# Changing a minibinder against a Vibrio 4Fe-4S protein

The target was a 4Fe-4S dicluster domain-containing protein from Vibrio.

Target sequence: MSMKITEKCVGCYACYNVCPNRAIAVDPDAKPSFAIHPKRCNECVNQFDSRQCGEICPVEEAITSNDRPLNPVGSLQPVSALQGLL

Starting binder: SRAILRFIRNVRNQVHYMRRKFGDRVKDPSDEMLALILEKMPKSKEEAKRVFLELRDFALKQIEKYENDPEIVKAFEVFIRTHFKLLKQILAQ

All structures and shifts in binding described here were computed by a model, not measured.

1. Adding p.Arg6Tyr + p.Asn10Trp to the binder was predicted to make binding far weaker. In the starting design, which served as the parent sequence, these helix 1 residues both met the target: Arg6 lay against its Val18, and Asn10 hydrogen-bonded to its Asn17. The mutant could not be placed reliably. Two aromatic rings may have crowded this patch, though neither was tested alone.

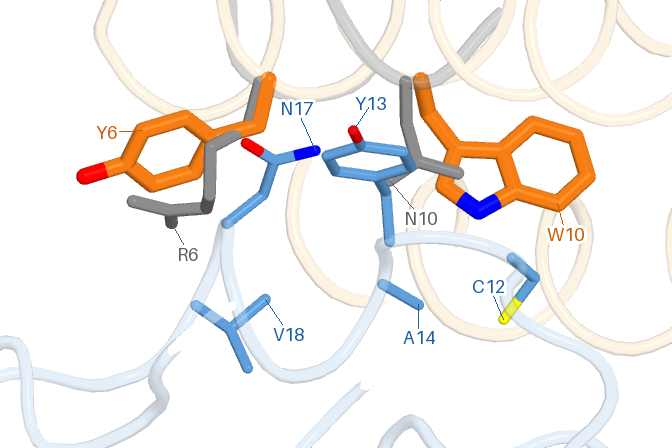
The p.Arg6Tyr + p.Asn10Trp mutant laid onto the parent's pose, with old side chains gray, new ones orange and target residues, including Asn17 and Val18, blue. Each close-up shows one of several predicted models, with close polar atoms joined by dashes; the description keeps to bonds found in a majority of the models.

2. The model suggested that p.Ser30Thr left affinity where it was. Neither serine nor threonine at this helix 2 position kept contact with the target, and the parent sequence was retained.

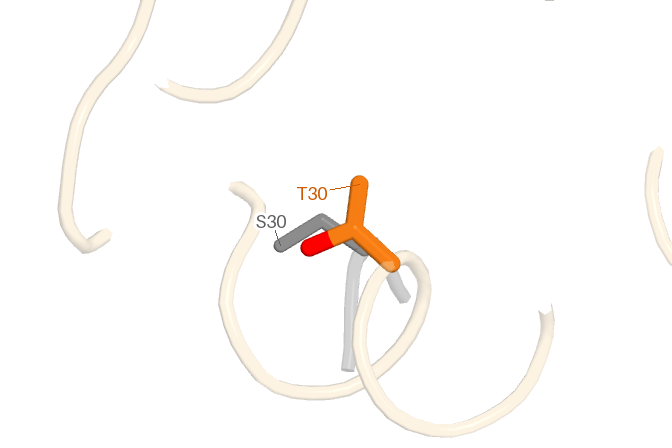
The p.Ser30Thr change, with no target residue near enough to draw.

3. The predicted interaction of the p.His83Gln mutant kept about the strength of the parent sequence. Neither side chain engaged the target from helix 4. Hydrogen bonds from binder Asn10 to target Asn17 and from binder Arg81 to the target's Pro58 backbone disappeared, suggesting that both were dispensable.

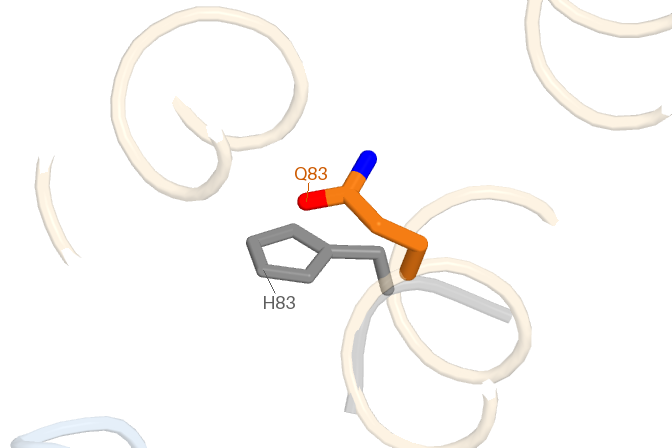
The p.His83Gln change, with no target residue in drawing range.

4. Introducing p.Leu86Trp was expected to make little difference to binding. On helix 4, leucine had touched target Ile56, and the larger tryptophan also reached target Asn17 and Val18. Binder Gln89 gained a hydrogen bond to target Gln52, while binder Arg6 lost target Val18, so the gains and losses may have cancelled.

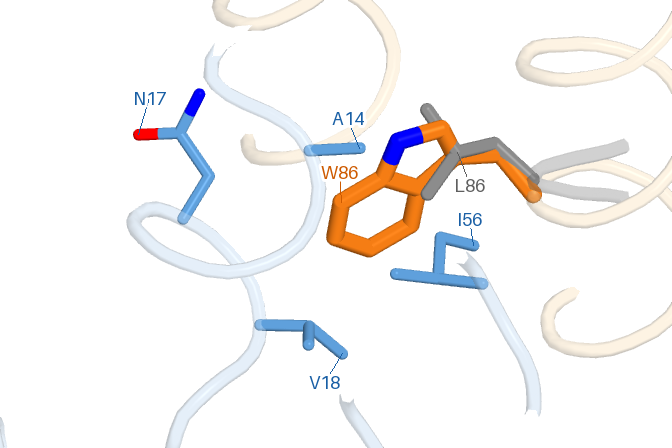
The p.Leu86Trp change beside target Ala14, Asn17, Val18 and Ile56.

5. The model put affinity for p.Arg56Leu + p.Ile80Phe far lower than before, and found no convincing bound arrangement. Arg56, on binder helix 3, had hydrogen-bonded to the backbone of target Leu82 and Gln83, while Ile80, on helix 4, had rested on target Val79 and Leu82. Leucine's side chain cannot form hydrogen bonds, and phenylalanine may have been too bulky. Either could have contributed.

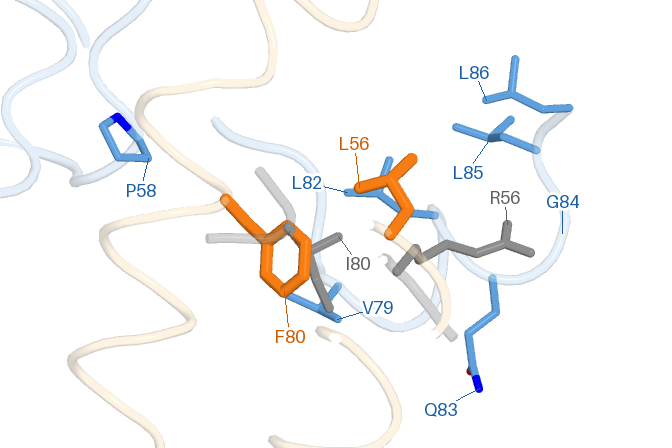
The p.Arg56Leu + p.Ile80Phe mutant laid onto the parent's pose near target Val79, Leu82 and Gln83.

6. The p.Ile80Met mutant roughly matched the parent sequence in computed strength. Methionine only grazed target Val79 and Leu82, where isoleucine had sat firmly, so close packing here seemed unnecessary.

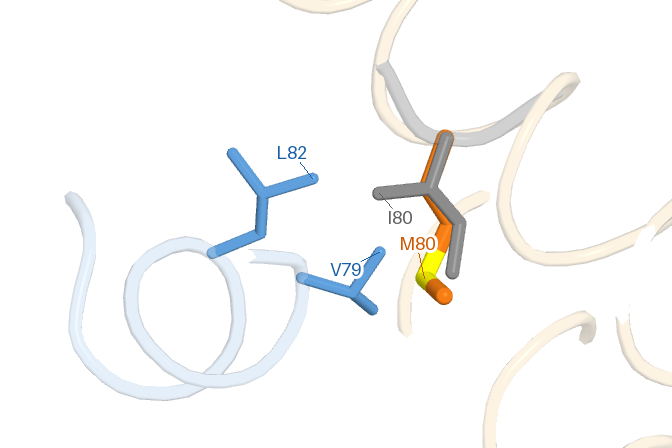
The p.Ile80Met change next to target Val79 and Leu82.

7. Adding p.Lys65Arg was predicted to leave binding much the same. It exchanged one positive side chain for another at a helix 3 position that had no lasting target contact with either.

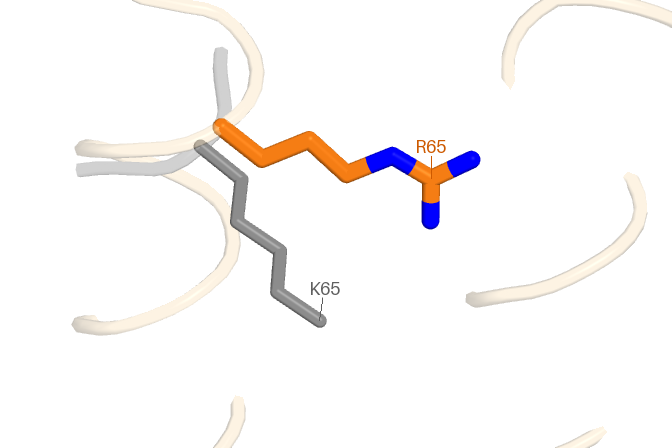
The p.Lys65Arg change, with no target residue close enough to show.

8. The model suggested that p.Gln89Met left affinity about level. Near the end of helix 4, glutamine had only brushed target Gln52 and Ile56. Methionine settled against that isoleucine, a reasonable hydrophobic match that apparently added too little to matter.

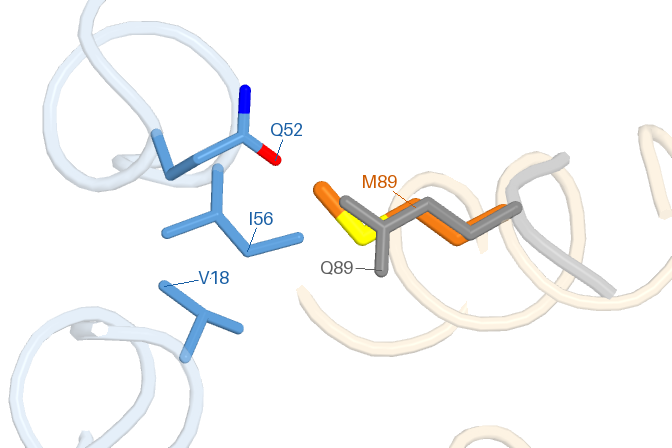
The p.Gln89Met change near target Val18, Gln52 and Ile56.

9. With p.Arg20Met, the modelled interaction held its strength. This helix 1 position lost its contact with target Pro28, and nearby binder Tyr17 lost both its packing against target Val10 and its hydrogen bond to that residue's backbone. This part of the interface probably contributed little.

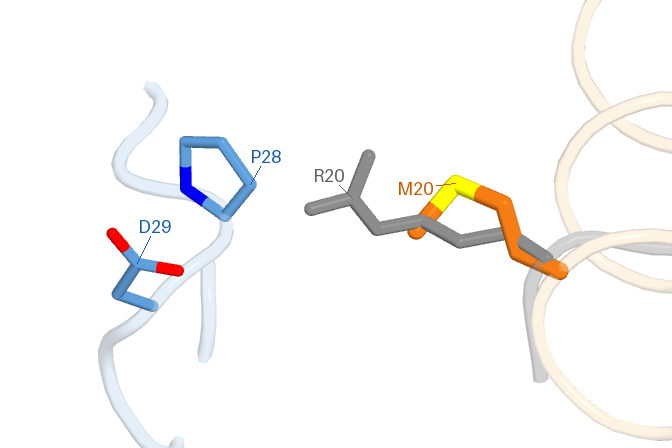
The p.Arg20Met change beside target Pro28 and Asp29.

10. Putting p.Val78Tyr into helix 4 was expected to make binding no different. Valine had touched target Val10, Cys12 and Pro58, and tyrosine traded the cysteine for target Val59. This largely nonpolar patch seemed to accommodate a ring without rewarding it.

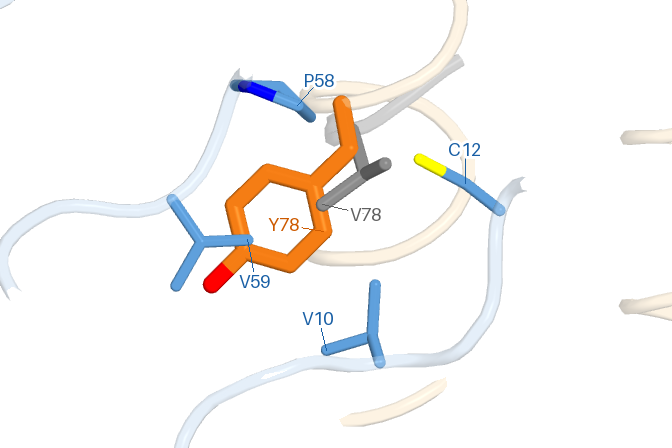
The p.Val78Tyr change among target Val10, Cys12, Pro58 and Val59.

11. The model indicated that p.Arg56Met + p.Thr82Ala lowered affinity. The changes removed the arginine that bonded to the backbone of target Leu82 and Gln83, and shortened a helix 4 residue that had leaned on target Pro58. The mutant's placement was too uncertain to show which mattered. As in mutant 5, a nonpolar residue at binder position 56 was a possible cause.

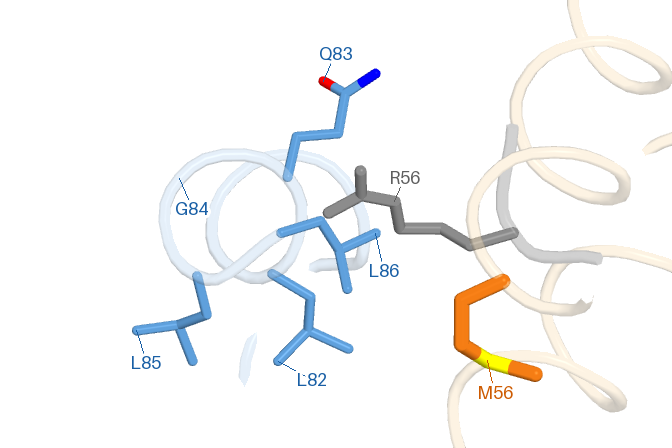
The p.Arg56Met change near target Leu82, Gln83 and Leu86.

12. The predicted interaction of p.Arg6Gln + p.Arg81Ser was about as strong as that of the parent sequence. On helix 4, Arg81 had bonded to the backbone of target Pro58 and Gln77 and lain against target Pro58 and Leu76. Serine made only glancing contacts, as did the new Gln6 on helix 1. Binder Thr82 picked up target Ala14, perhaps compensating, while binder Tyr17 lost its packing on target Val10. Even a well-connected arginine appeared replaceable.

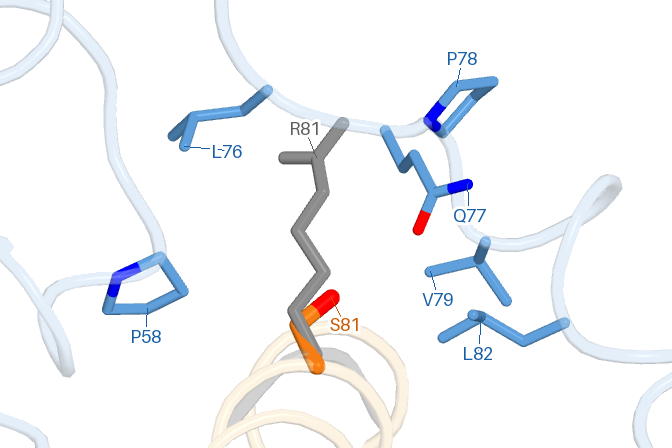
The p.Arg81Ser change beside target Pro58, Leu76, Gln77 and Val79.

13. Adding p.Leu60Pro + p.Leu86Glu was predicted to weaken binding greatly, and no dependable complex emerged. Binder Leu60 had contacted target Gln83, and binder Leu86 had contacted target Ile56. Proline could have disrupted helix 3, and glutamate would have put a charge against a hydrophobic side chain, but their effects could not be separated.

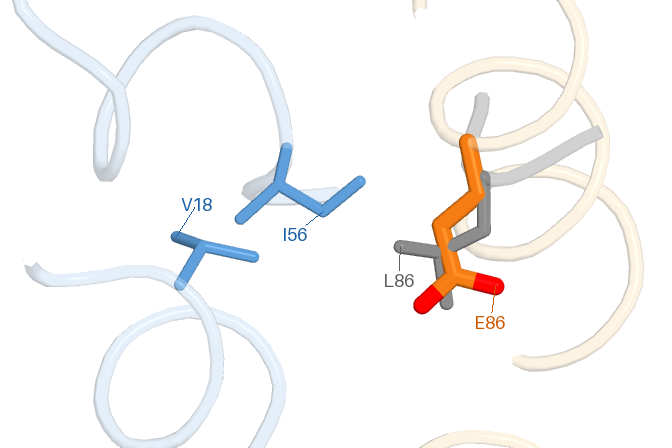
The p.Leu86Glu change next to target Val18 and Ile56.

14. The model suggested that p.Phe84Ile left affinity essentially unchanged. From helix 4, isoleucine met the same target leucines, Leu82, Leu85 and Leu86, so a hydrophobic side chain seemed sufficient without a ring. Target Leu82 also gained a contact with binder Arg81 and lost its backbone hydrogen bond with binder Arg56.

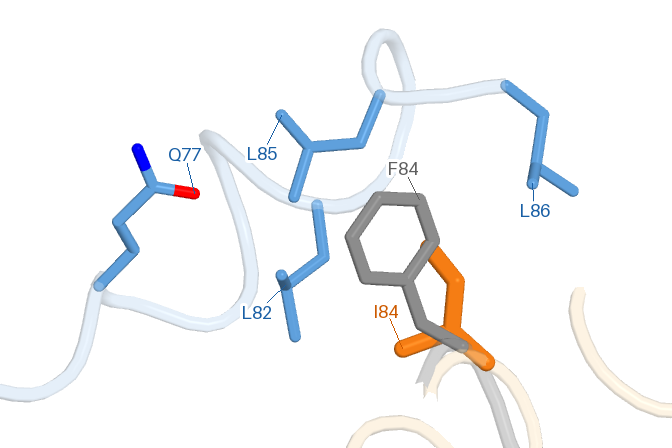
The p.Phe84Ile change among target Leu82, Leu85 and Leu86.

15. The p.Gln14Met + p.Leu60Thr mutant stayed level with the parent sequence in modelled strength. Methionine preserved the helix 1 contact with target Cys12, and threonine on helix 3 replaced packing against target Gln83 with a hydrogen bond. Binder Arg81 and Thr82 gained contacts with target Leu82 and Cys12, respectively, to no evident benefit.

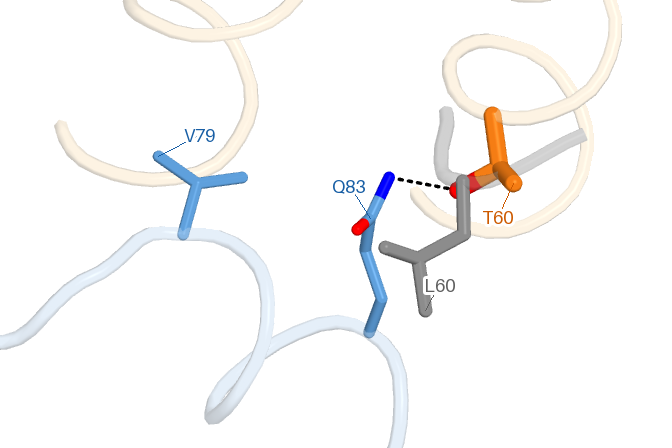
The p.Leu60Thr change near target Val79 and Gln83.

16. Introducing p.Gln89Phe was expected to leave binding about the same. The ring reached target Val18, Glu55 and Ile56, where glutamine had made only light contact, but binder Arg6 lost target Val18. As with methionine, extra hydrophobic contact here brought no clear return, and the starting design remained the parent sequence.

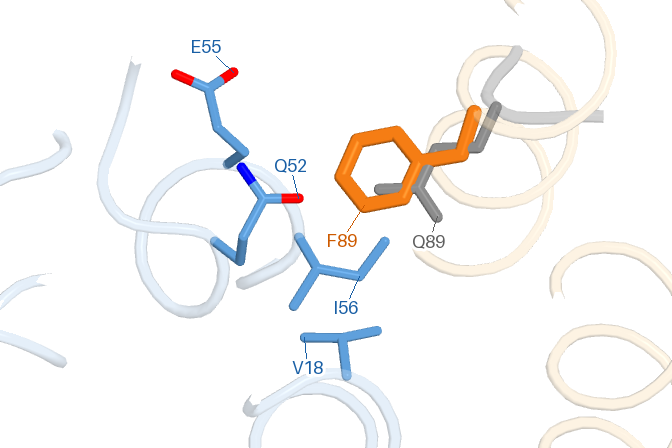
The p.Gln89Phe change beside target Val18, Gln52, Glu55 and Ile56.

17. The model suggested that p.Arg56Ser + p.Leu86Tyr left affinity far higher than before, and this mutant became the parent sequence. Serine gave up arginine's bonds to the target backbone but hydrogen-bonded to target Gln83. Tyrosine kept target Ile56, added target Val18 and bonded to the backbone of target Ala14. Elsewhere, binder Leu53 moved from target Leu86 to Gln83, binder Arg81 met target Val79, and binder Gln89 bonded to target Gln52. Binder Leu60 and Ile80 lost target Gln83 and Leu82, respectively. Tyrosine's hydroxyl may have supplied an anchor that tryptophan had not, and serine may have let helix 3 settle differently, but neither change was isolated.

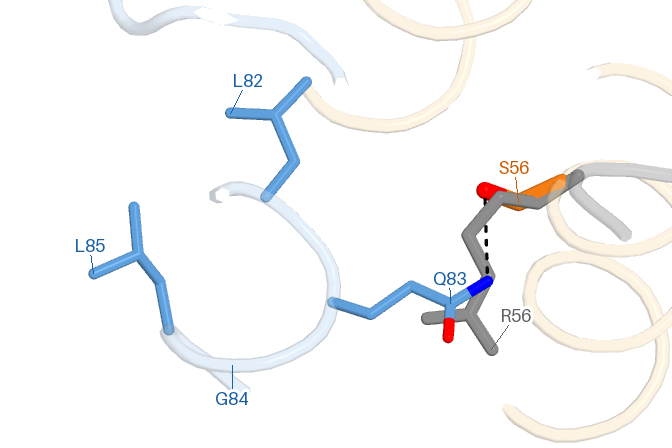
The p.Arg56Ser change near target Leu82, Gln83, Gly84 and Leu85.

18. The predicted interaction of p.Phe52Ile lost strength against the new parent sequence, and the change was dropped. Phenylalanine had reached from helix 3 to target Leu86, a contact the shorter isoleucine did not sustain. Binder Lys49 also lost that leucine, while binder Leu53 and Ser56 shifted onto it. Their former packing and hydrogen bond with target Gln83 disappeared, although binder Leu60 regained contact there. The ring probably helped hold this helix in register.

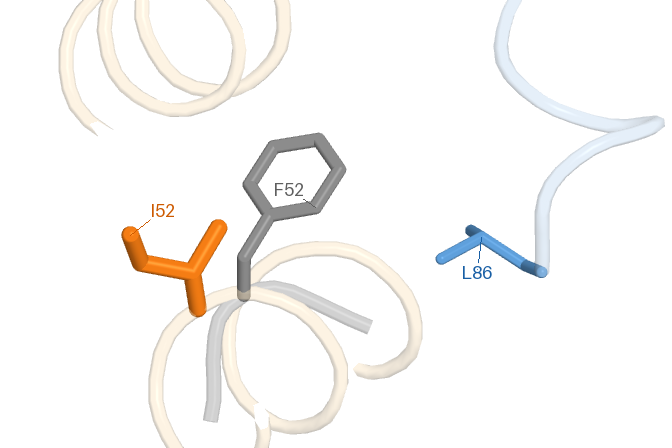
The p.Phe52Ile change beside target Leu86.

19. Adding p.Tyr17Glu was predicted to make binding far tighter, and the change was kept. On helix 1, tyrosine had lain against target Val10 and Gly11 and bonded to the Val10 backbone. Glutamate merely skimmed target Gly11 and Tyr13, while binder Tyr86 gained packing against target Ala14. These contacts did not readily explain so large a gain. Altered charge or a small shift in seating may have helped.

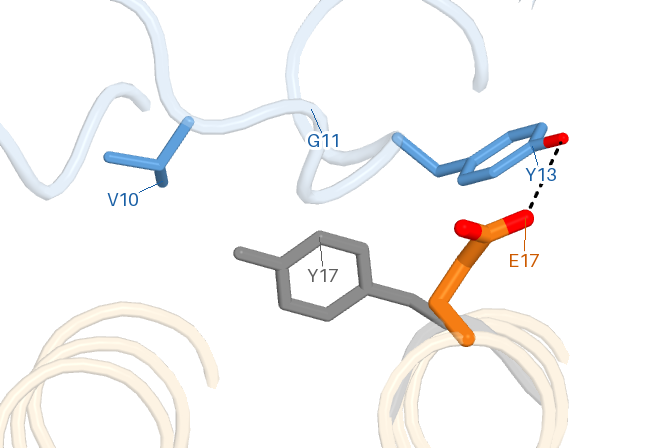
The p.Tyr17Glu change near target Val10, Gly11 and Tyr13.

The best design overall carried p.Tyr17Glu + p.Arg56Ser + p.Leu86Tyr. It was predicted to bind far better than the starting binder, with a confidently modelled interface.

Final binder: SRAILRFIRNVRNQVHEMRRKFGDRVKDPSDEMLALILEKMPKSKEEAKRVFLELSDFALKQIEKYENDPEIVKAFEVFIRTHFKYLKQILAQ

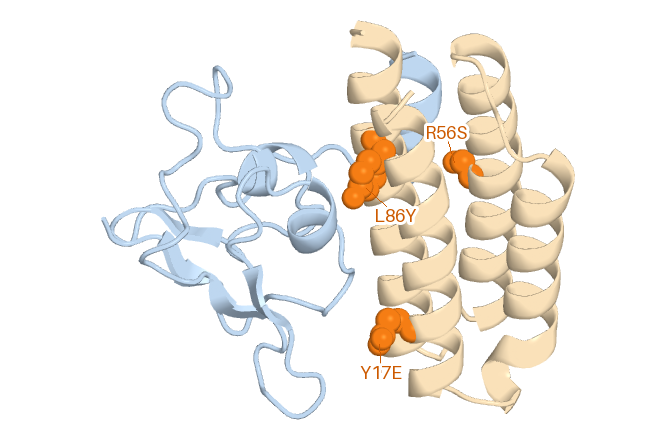
The final complex, with the target pale blue, the binder pale orange and side chains that differ from the start as orange spheres.

The predictions favored a binder whose helix 4 carried much of the interface. Binder Val78 and Thr82 covered target Pro58, binder Lys85 bonded to the backbone of target Glu55 and Cys57, and a hydrophobic residue at binder position 84, phenylalanine or isoleucine, met the target's C-terminal leucines. On helix 1, the polar Asn10, Asn13 and Gln14 hydrogen-bonded to target Tyr13, Asn17 and Cys12, respectively.

The large predicted gains came from glutamate in place of tyrosine at binder position 17, and from a pair: small, polar serine at 56, facing target Gln83, with tyrosine at 86, offering a ring to target Ile56 and a hydrogen bond to target Ala14. At binder position 52, the model preferred phenylalanine to isoleucine opposite target Leu86.

The predictions disfavored aromatics at binder positions 6 and 10 together, nonpolar residues at 56 combined with Phe80 or Ala82, and Pro60 combined with Glu86. Each of those warnings rested on paired changes. Simply adding bulk, as with binder Tyr78, Trp86 or Phe89, left predicted binding about where it was.